Mutations at the interface between a nanobody and a LuxR-type domain

The surface covered by the nanobody had two main parts: an extended strand near the target's N-terminus, and a largely hydrophobic patch on its C-terminal helix, bordered by charged residues. The target was an HTH LuxR-type domain-containing protein from Actinomycetes. All structures and outcomes described here were model predictions, not experimental findings.

Target sequence: MHQSPGAAARSSRPAQSSRPALSSRERQILRHLAEGCTYAGTARRIGISVHTVDGYLRRIRAKTGVHTQAELIRLALMLGL

Starting nanobody sequence: QVQLQESGGGLVQAGGSLRLSCAASGSLSGVIMMGWYRQAPGKQRELVAAINRDGMLLYANSVKGRFTISRDNAANTVYLQMNSLKPEDTAVYYCNVLRKESDDLWVQYWGQGTQVTVSS

The two are predicted to dock like this:
Amino acid sequence: MHQSPGAAARSSRPAQSSRPALSSRERQILRHLAEGCTYAGTARRIGISVHTVDGYLRRIRAKTGVHTQAELIRLALMLGL
Amino acid sequence: QVQLQESGGGLVQAGGSLRLSCAASGSLSGVIMMGWYRQAPGKQRELVAAINRDGMLLYANSVKGRFTISRDNAANTVYLQMNSLKPEDTAVYYCNVLRKESDDLWVQYWGQGTQVTVSS
Repeated sequence: MHQSPGAAARSSRPAQSSRPALSSRERQILRHLAEGCTYAGTARRIGISVHTVDGYLRRIRAKTGVHTQAELIRLALMLGL
Repeated sequence: QVQLQESGGGLVQAGGSLRLSCAASGSLSGVIMMGWYRQAPGKQRELVAAINRDGMLLYANSVKGRFTISRDNAANTVYLQMNSLKPEDTAVYYCNVLRKESDDLWVQYWGQGTQVTVSS
């Protein structure tokens, strides 16, 4: 029973789920964005293509649930990146 | 490991208020950030509000001014005060904890979710 309705209906020890969060490469990309790098600048510093940076950013948005670049930058600061 | 226990969801009329609670237990020393996500039927899970160790806050634009996240460090509990509720706030709300397990591994922990239903 994984996706269960509200905690009040399940006051006993509910099942927990966990998953790996951002990978080290995803964190590296967020750090460069928080430092003010463009996508192209980020790609140059890491040694990958801009298209690959875009792919990582799509994964980051899916994992973090944030939608705008401003939110991503704020999140990076909150994570200490 | 981190265990999360959520409470406070329910049915409320538009304009009303609810307060969600999430008590965290287990291995908490590596926790970086706690927060709330929500997921409406047929939609992707989205961040609602988060608070980090230093007290920095992030709110989704759709909830700014209406929702307030807070933390009681002594009780290892995070709260979401939801005021001026609208039908579009109807969703399952999930507590989330981000923990640094090691320099190379960060892990999210999820609660079971609590249903919030706002009737018009």

Numbering ran sequentially along each chain, not by an antibody scheme. Each design was made from, and compared with, the best so far, called the parent.

The first design was L57F+L58E, in CDR2. The backbone of L57 had hydrogen-bonded to target R74, while L58 lay against target R74 and M78. Binding was predicted to go down. The backbone bond persisted and E58 formed a salt bridge with target R74, but it also sat near target E71, where repulsion may have outweighed that gain.

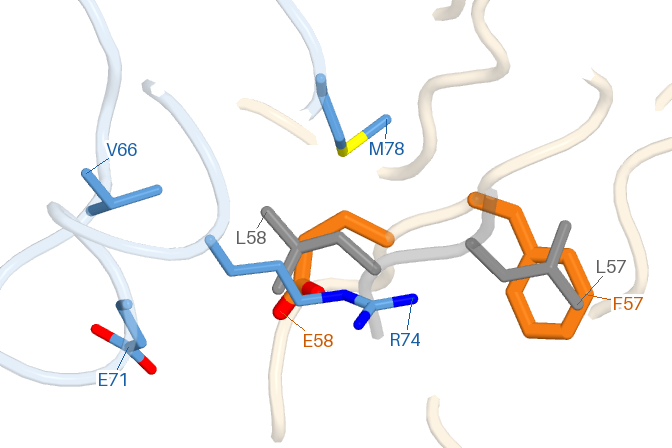
L57F+L58E near target E71, R74 and M78, with old side chains in gray, new ones in orange and target residues in blue. Each close-up shows one of several predicted models, with close polar atoms joined by dashes; some don't hold up in repeat predictions, and the text doesn't count them.

D103Y replaced a CDR3 residue whose backbone had hydrogen-bonded to target R27. With it in place, predicted binding fell. Y103 made no stable contact and the nanobody docked differently, perhaps because the loop could not accommodate a bulky ring there.

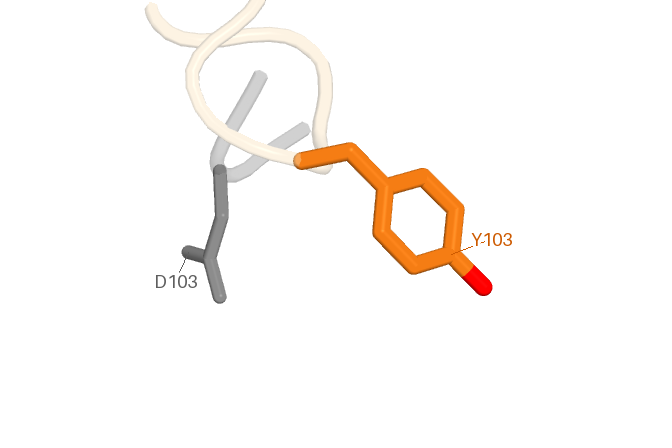
D103Y, with the parent superimposed on the new pose.

Q108S altered a CDR3 residue that had paired with the backbone of target R19 and rested on target A21. According to the model, it probably enhanced recognition, and this design became the parent. Serine kept the pairing and gave up the packing, so the contacts did not explain the gain.

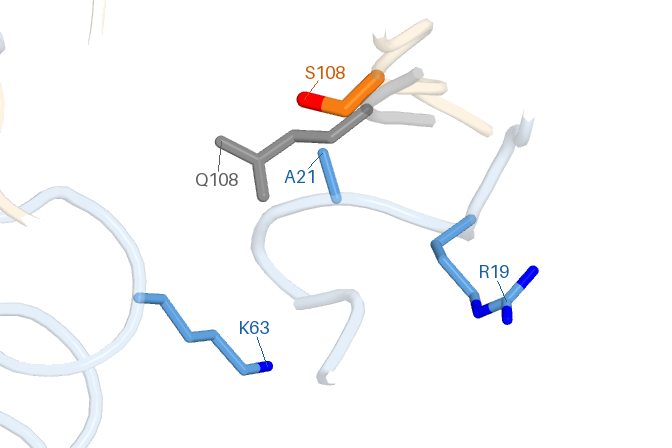
Q108S beside target R19, A21 and K63.

In I51R+W106S, I51 had only grazed target M78, whereas W106 had paired with the backbone of target A21 and packed against target R27, L79 and L81. This form performed worse than the parent in the prediction. R51 remained peripheral and S106 scarcely reached the target. Binder D104 gained a hydrogen bond to target R27, but binder I32 and W110 lost their contacts with target L79 and S17. Removing the broad indole surface was the likelier cause.

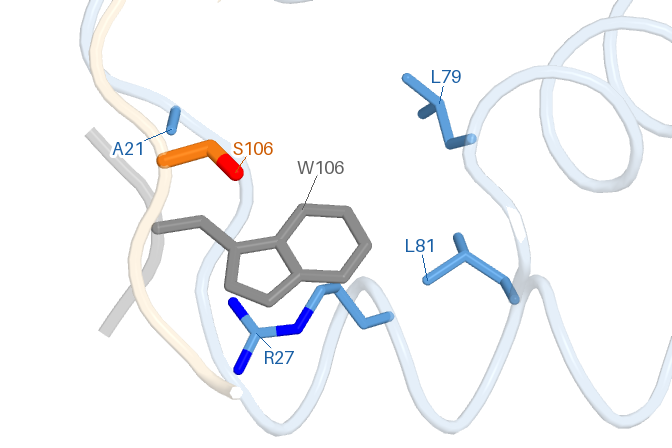
W106S among target A21, R27, L79 and L81.

I51F put a ring at the same CDR2 position on the fringe of target M78. Predicted binding was essentially flat, and the parent was retained. F51 made equally little contact, consistent with a minor role at the interface.

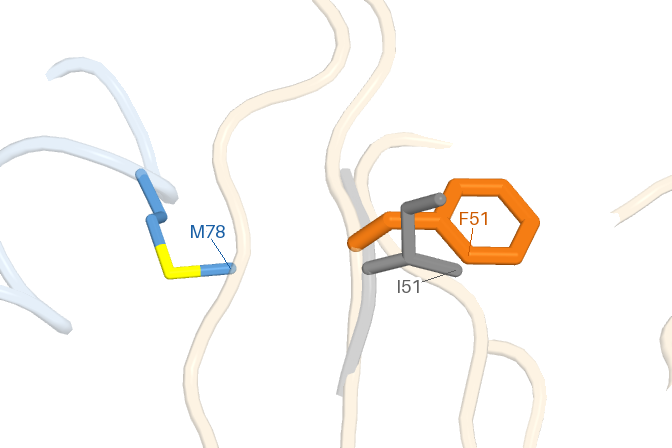
I51F near target M78.

M33L+L57T changed a CDR1 methionine lying on target L75, M78 and L79, and the residue whose backbone bonded to target R74. Modelled binding rose, and both mutations were carried forward. L33 kept the contacts with target M78 and L79, T57 kept the bond, and binder M56 and L58 gained packing on target R74 and E71, respectively. CDR2 may have settled more closely on the helix, though neither mutation could be credited alone.

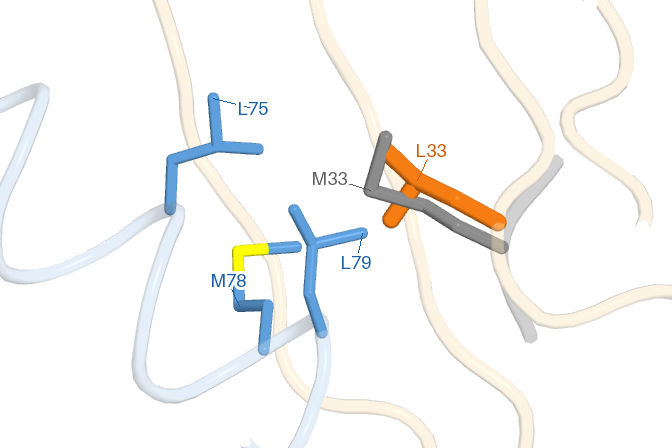
M33L against target L75, M78 and L79.

W106D+Y109H replaced the tryptophan spanning target R27, L79 and L81, and a tyrosine resting on target S18. The model indicated that recognition was probably severely impaired. D106 retained the backbone pairing and formed a salt bridge with target R27, and H109 still met target S18, but binder W110 and Q112 lost hold of target S17 and A15. An ion pair appeared a poor substitute for hydrophobic burial.

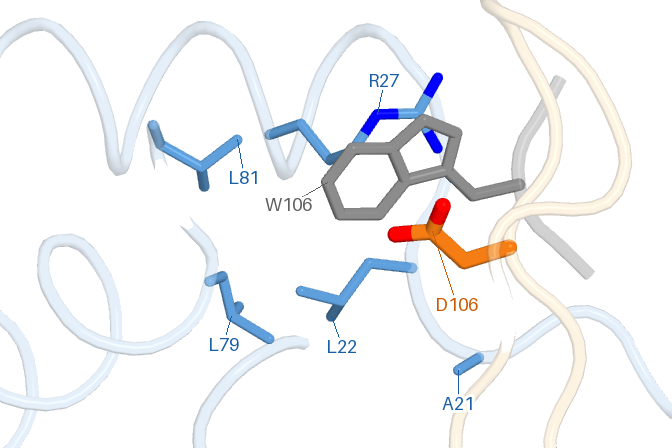
W106D with target A21, R27, L79 and L81.

In N52K+L98V, N52 had both packed against target M78 and hydrogen-bonded to its backbone, while L98 had brushed target A21 and L79. The design was predicted to perform far worse than the parent. K52 kept the packing without the bond, and V98 remained marginal. Losing a short amide suited to the backbone at the helix end was a plausible cause.

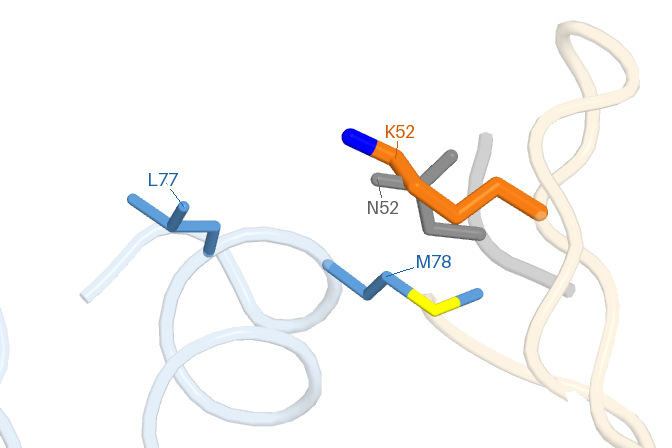
N52K beside target L77 and M78.

I51L+L58V changed the peripheral isoleucine and the leucine lying on target E71 and M78. Computed binding was sharply down. L51 stayed peripheral, while V58 touched target R74 and M78 but no longer E71. Since position 51 had tolerated phenylalanine, the shorter, β-branched valine was the stronger suspect.

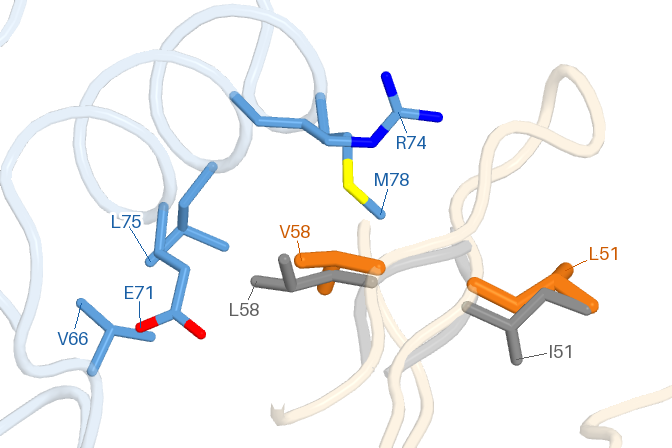
I51L+L58V near target E71, R74 and M78.

N52E+D104L replaced the asparagine bonded to target M78 and an aspartate at the edge of target R27. With these mutations, predicted binding fell steeply. No reliable binding arrangement emerged, so new contacts could not be assigned, although glutamate would lack the asparagine side chain's ability to donate a hydrogen bond.

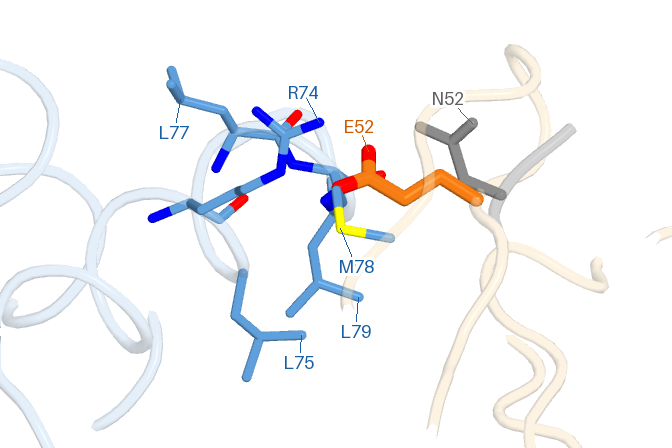
N52E superimposed on the parent's pose, near target L77, M78 and L79.

N52Y+L58F placed aromatic rings at two positions that had contacted target M78, the second also touching target E71. Per the model, recognition probably suffered greatly. The nanobody could not be placed with confidence, possibly because the rings crowded the helix.

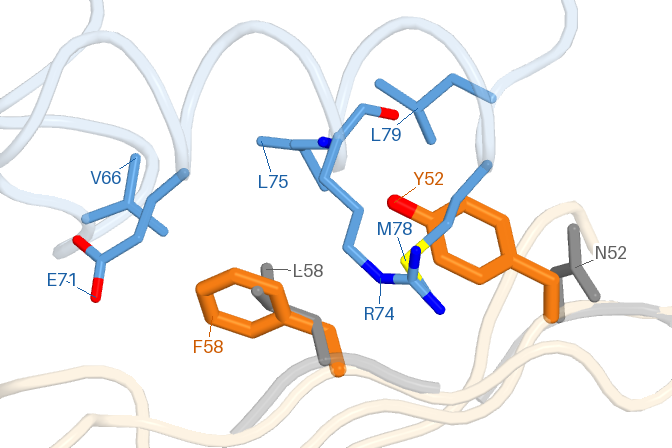
N52Y+L58F superimposed on the parent's pose, near target E71, R74 and M78.

A50T+V107M enlarged two residues in faint contact with the target, A50 at target M78 and V107 at target S18, R19 and A21. This form was predicted to outperform the parent and replaced it. T50 remained marginal, but M107 packed along target S18, R19 and P20, and binder L47 gained packing on target G65. Methionine's reach along the strand probably helped, although it was not tested alone.

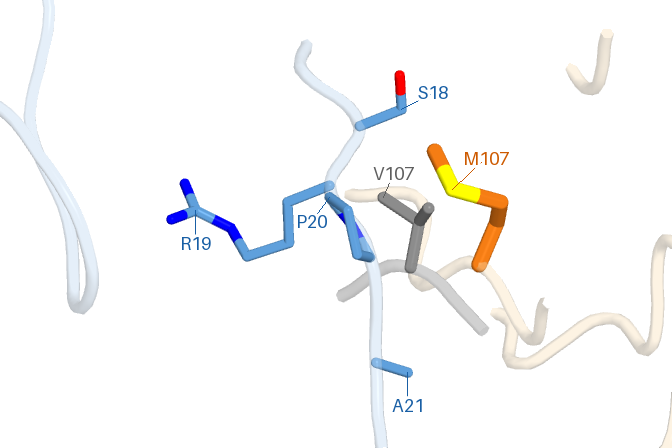
V107M along target S18, R19, P20 and A21.

In M56I+L58H, both original residues had lain on target M78, with M56 also on target R74 and L58 on target E71. The prediction was for weaker binding. H58 kept the same partners, whereas I56 hardly reached its own, suggesting a loss of hydrophobic cover over the helix.

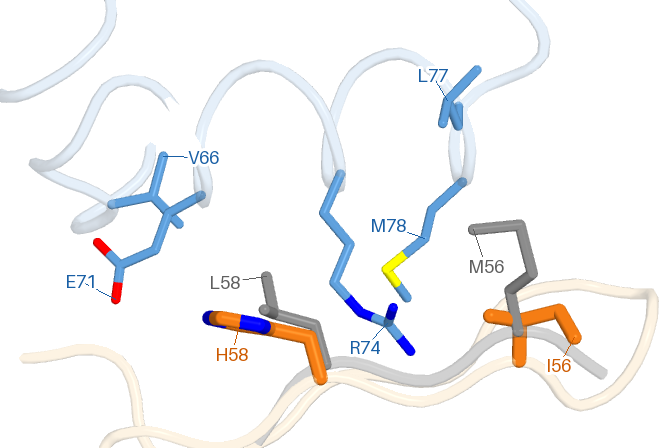
M56I+L58H near target E71, R74 and M78.

L58P changed only the leucine on target E71 and M78. With proline in place, modelled binding dropped sharply. No dependable complex was obtained. Proline lacks a backbone NH and restricts the chain, so it may have distorted this strand as well as removing leucine's packing.

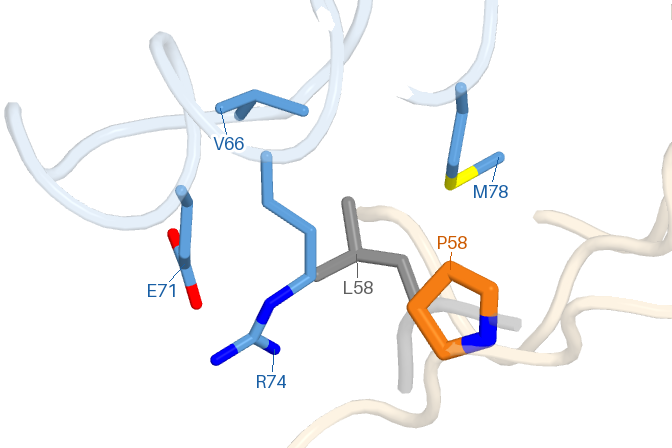
L58P with target V66, E71, R74 and M78.

L33M+D103Q altered the leucine on target M78 and L79 and the aspartate bonded to target R27. The model suggested that recognition was probably left intact, and the parent was kept. M33 regained contact with target L75 and Q103 preserved the backbone bond, implying that a negative charge was not essential there.

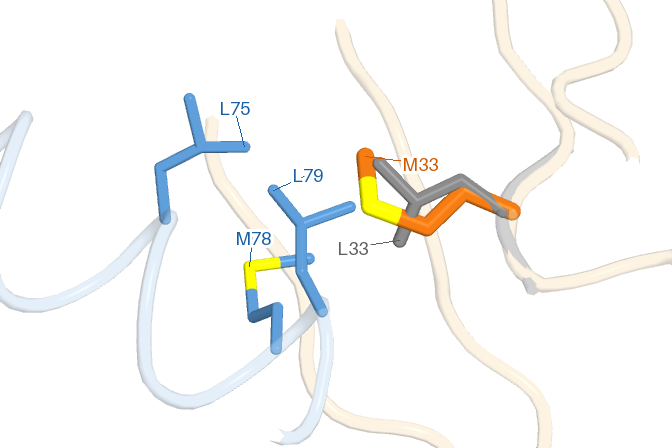
L33M against target L75, M78 and L79.

In L98W+M107F, L98 had just reached target A21 and L79, while M107 had covered target S18 to P20. This form fared worse than the parent in the prediction. W98 packed against target A21, L22, T64 and L79, but F107 retained only target S18, the nanobody shifted, and binder L4 lost its hydrogen bond to target Q16. The added bulk may have displaced the existing fit.

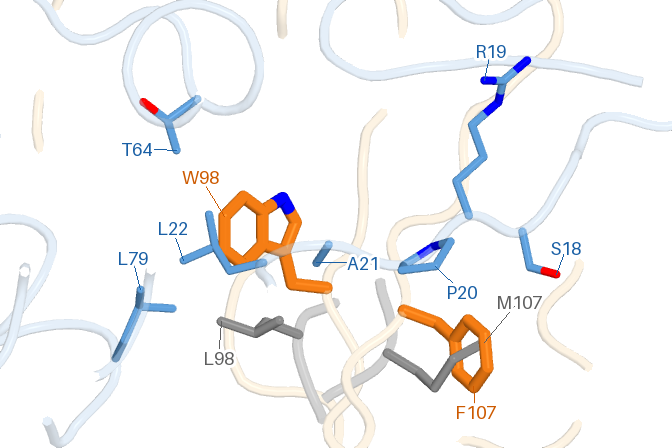
L98W+M107F among target S18 to L22, T64 and L79.

I32L+G55D changed a CDR1 residue resting on target L79 and a glycine with no stable contact. Predicted binding was about level, and the mutations were not retained. L32 still met target L79 and D55 found no partner, while binder M56 lost its packing on target R74 at little apparent cost.

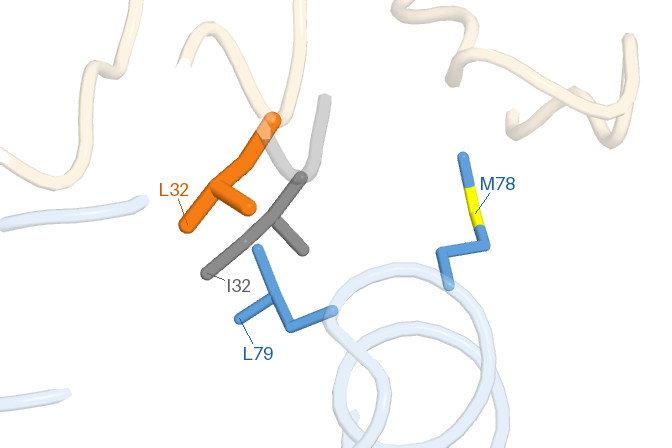
I32L beside target M78 and L79.

The best design overall carried M33L+A50T+L57T+V107M+Q108S. It was predicted to bind far better than the starting nanobody, with a confidently modelled interface.

Final nanobody sequence: QVQLQESGGGLVQAGGSLRLSCAASGSLSGVILMGWYRQAPGKQRELVATINRDGMTLYANSVKGRFTISRDNAANTVYLQMNSLKPEDTAVYYCNVLRKESDDLWMSYWGQGTQVTVSS

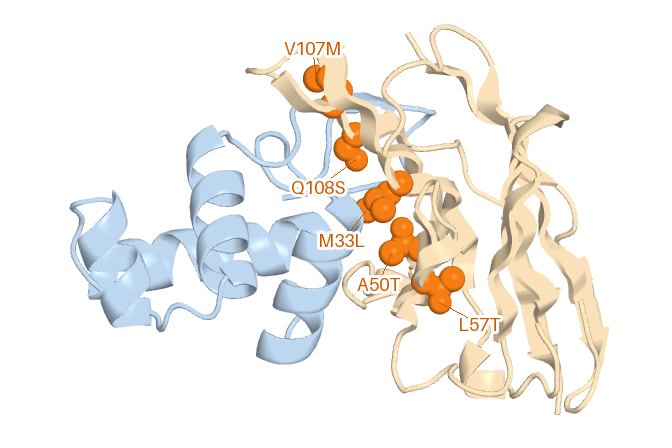
The final complex, with the target in pale blue, the nanobody in pale orange and side chains differing from the start as orange spheres.

Taken together, the predictions favored a binder that covered target M78 and L79 with hydrophobic side chains while pairing its backbone with the target strand from S17 to A21. On the helix, this meant isoleucine or leucine at binder position 32, leucine or methionine at 33, methionine at 56 and leucine at 58, with N52 supplying a hydrogen bond and T57 bonding through its backbone. Framework Y37 held target T64. Along the strand, the predictions favored a flexible methionine at binder position 107 and a small serine at 108, with W106 linking the two surfaces. They disfavored small polar residues at 106, charged or aromatic residues at 52, glutamate, valine or proline at 58, tyrosine at 103, and paired aromatic rings at 98 and 107, although most of these preferences were inferred from double mutations. Neither design that gained a salt bridge improved predicted binding.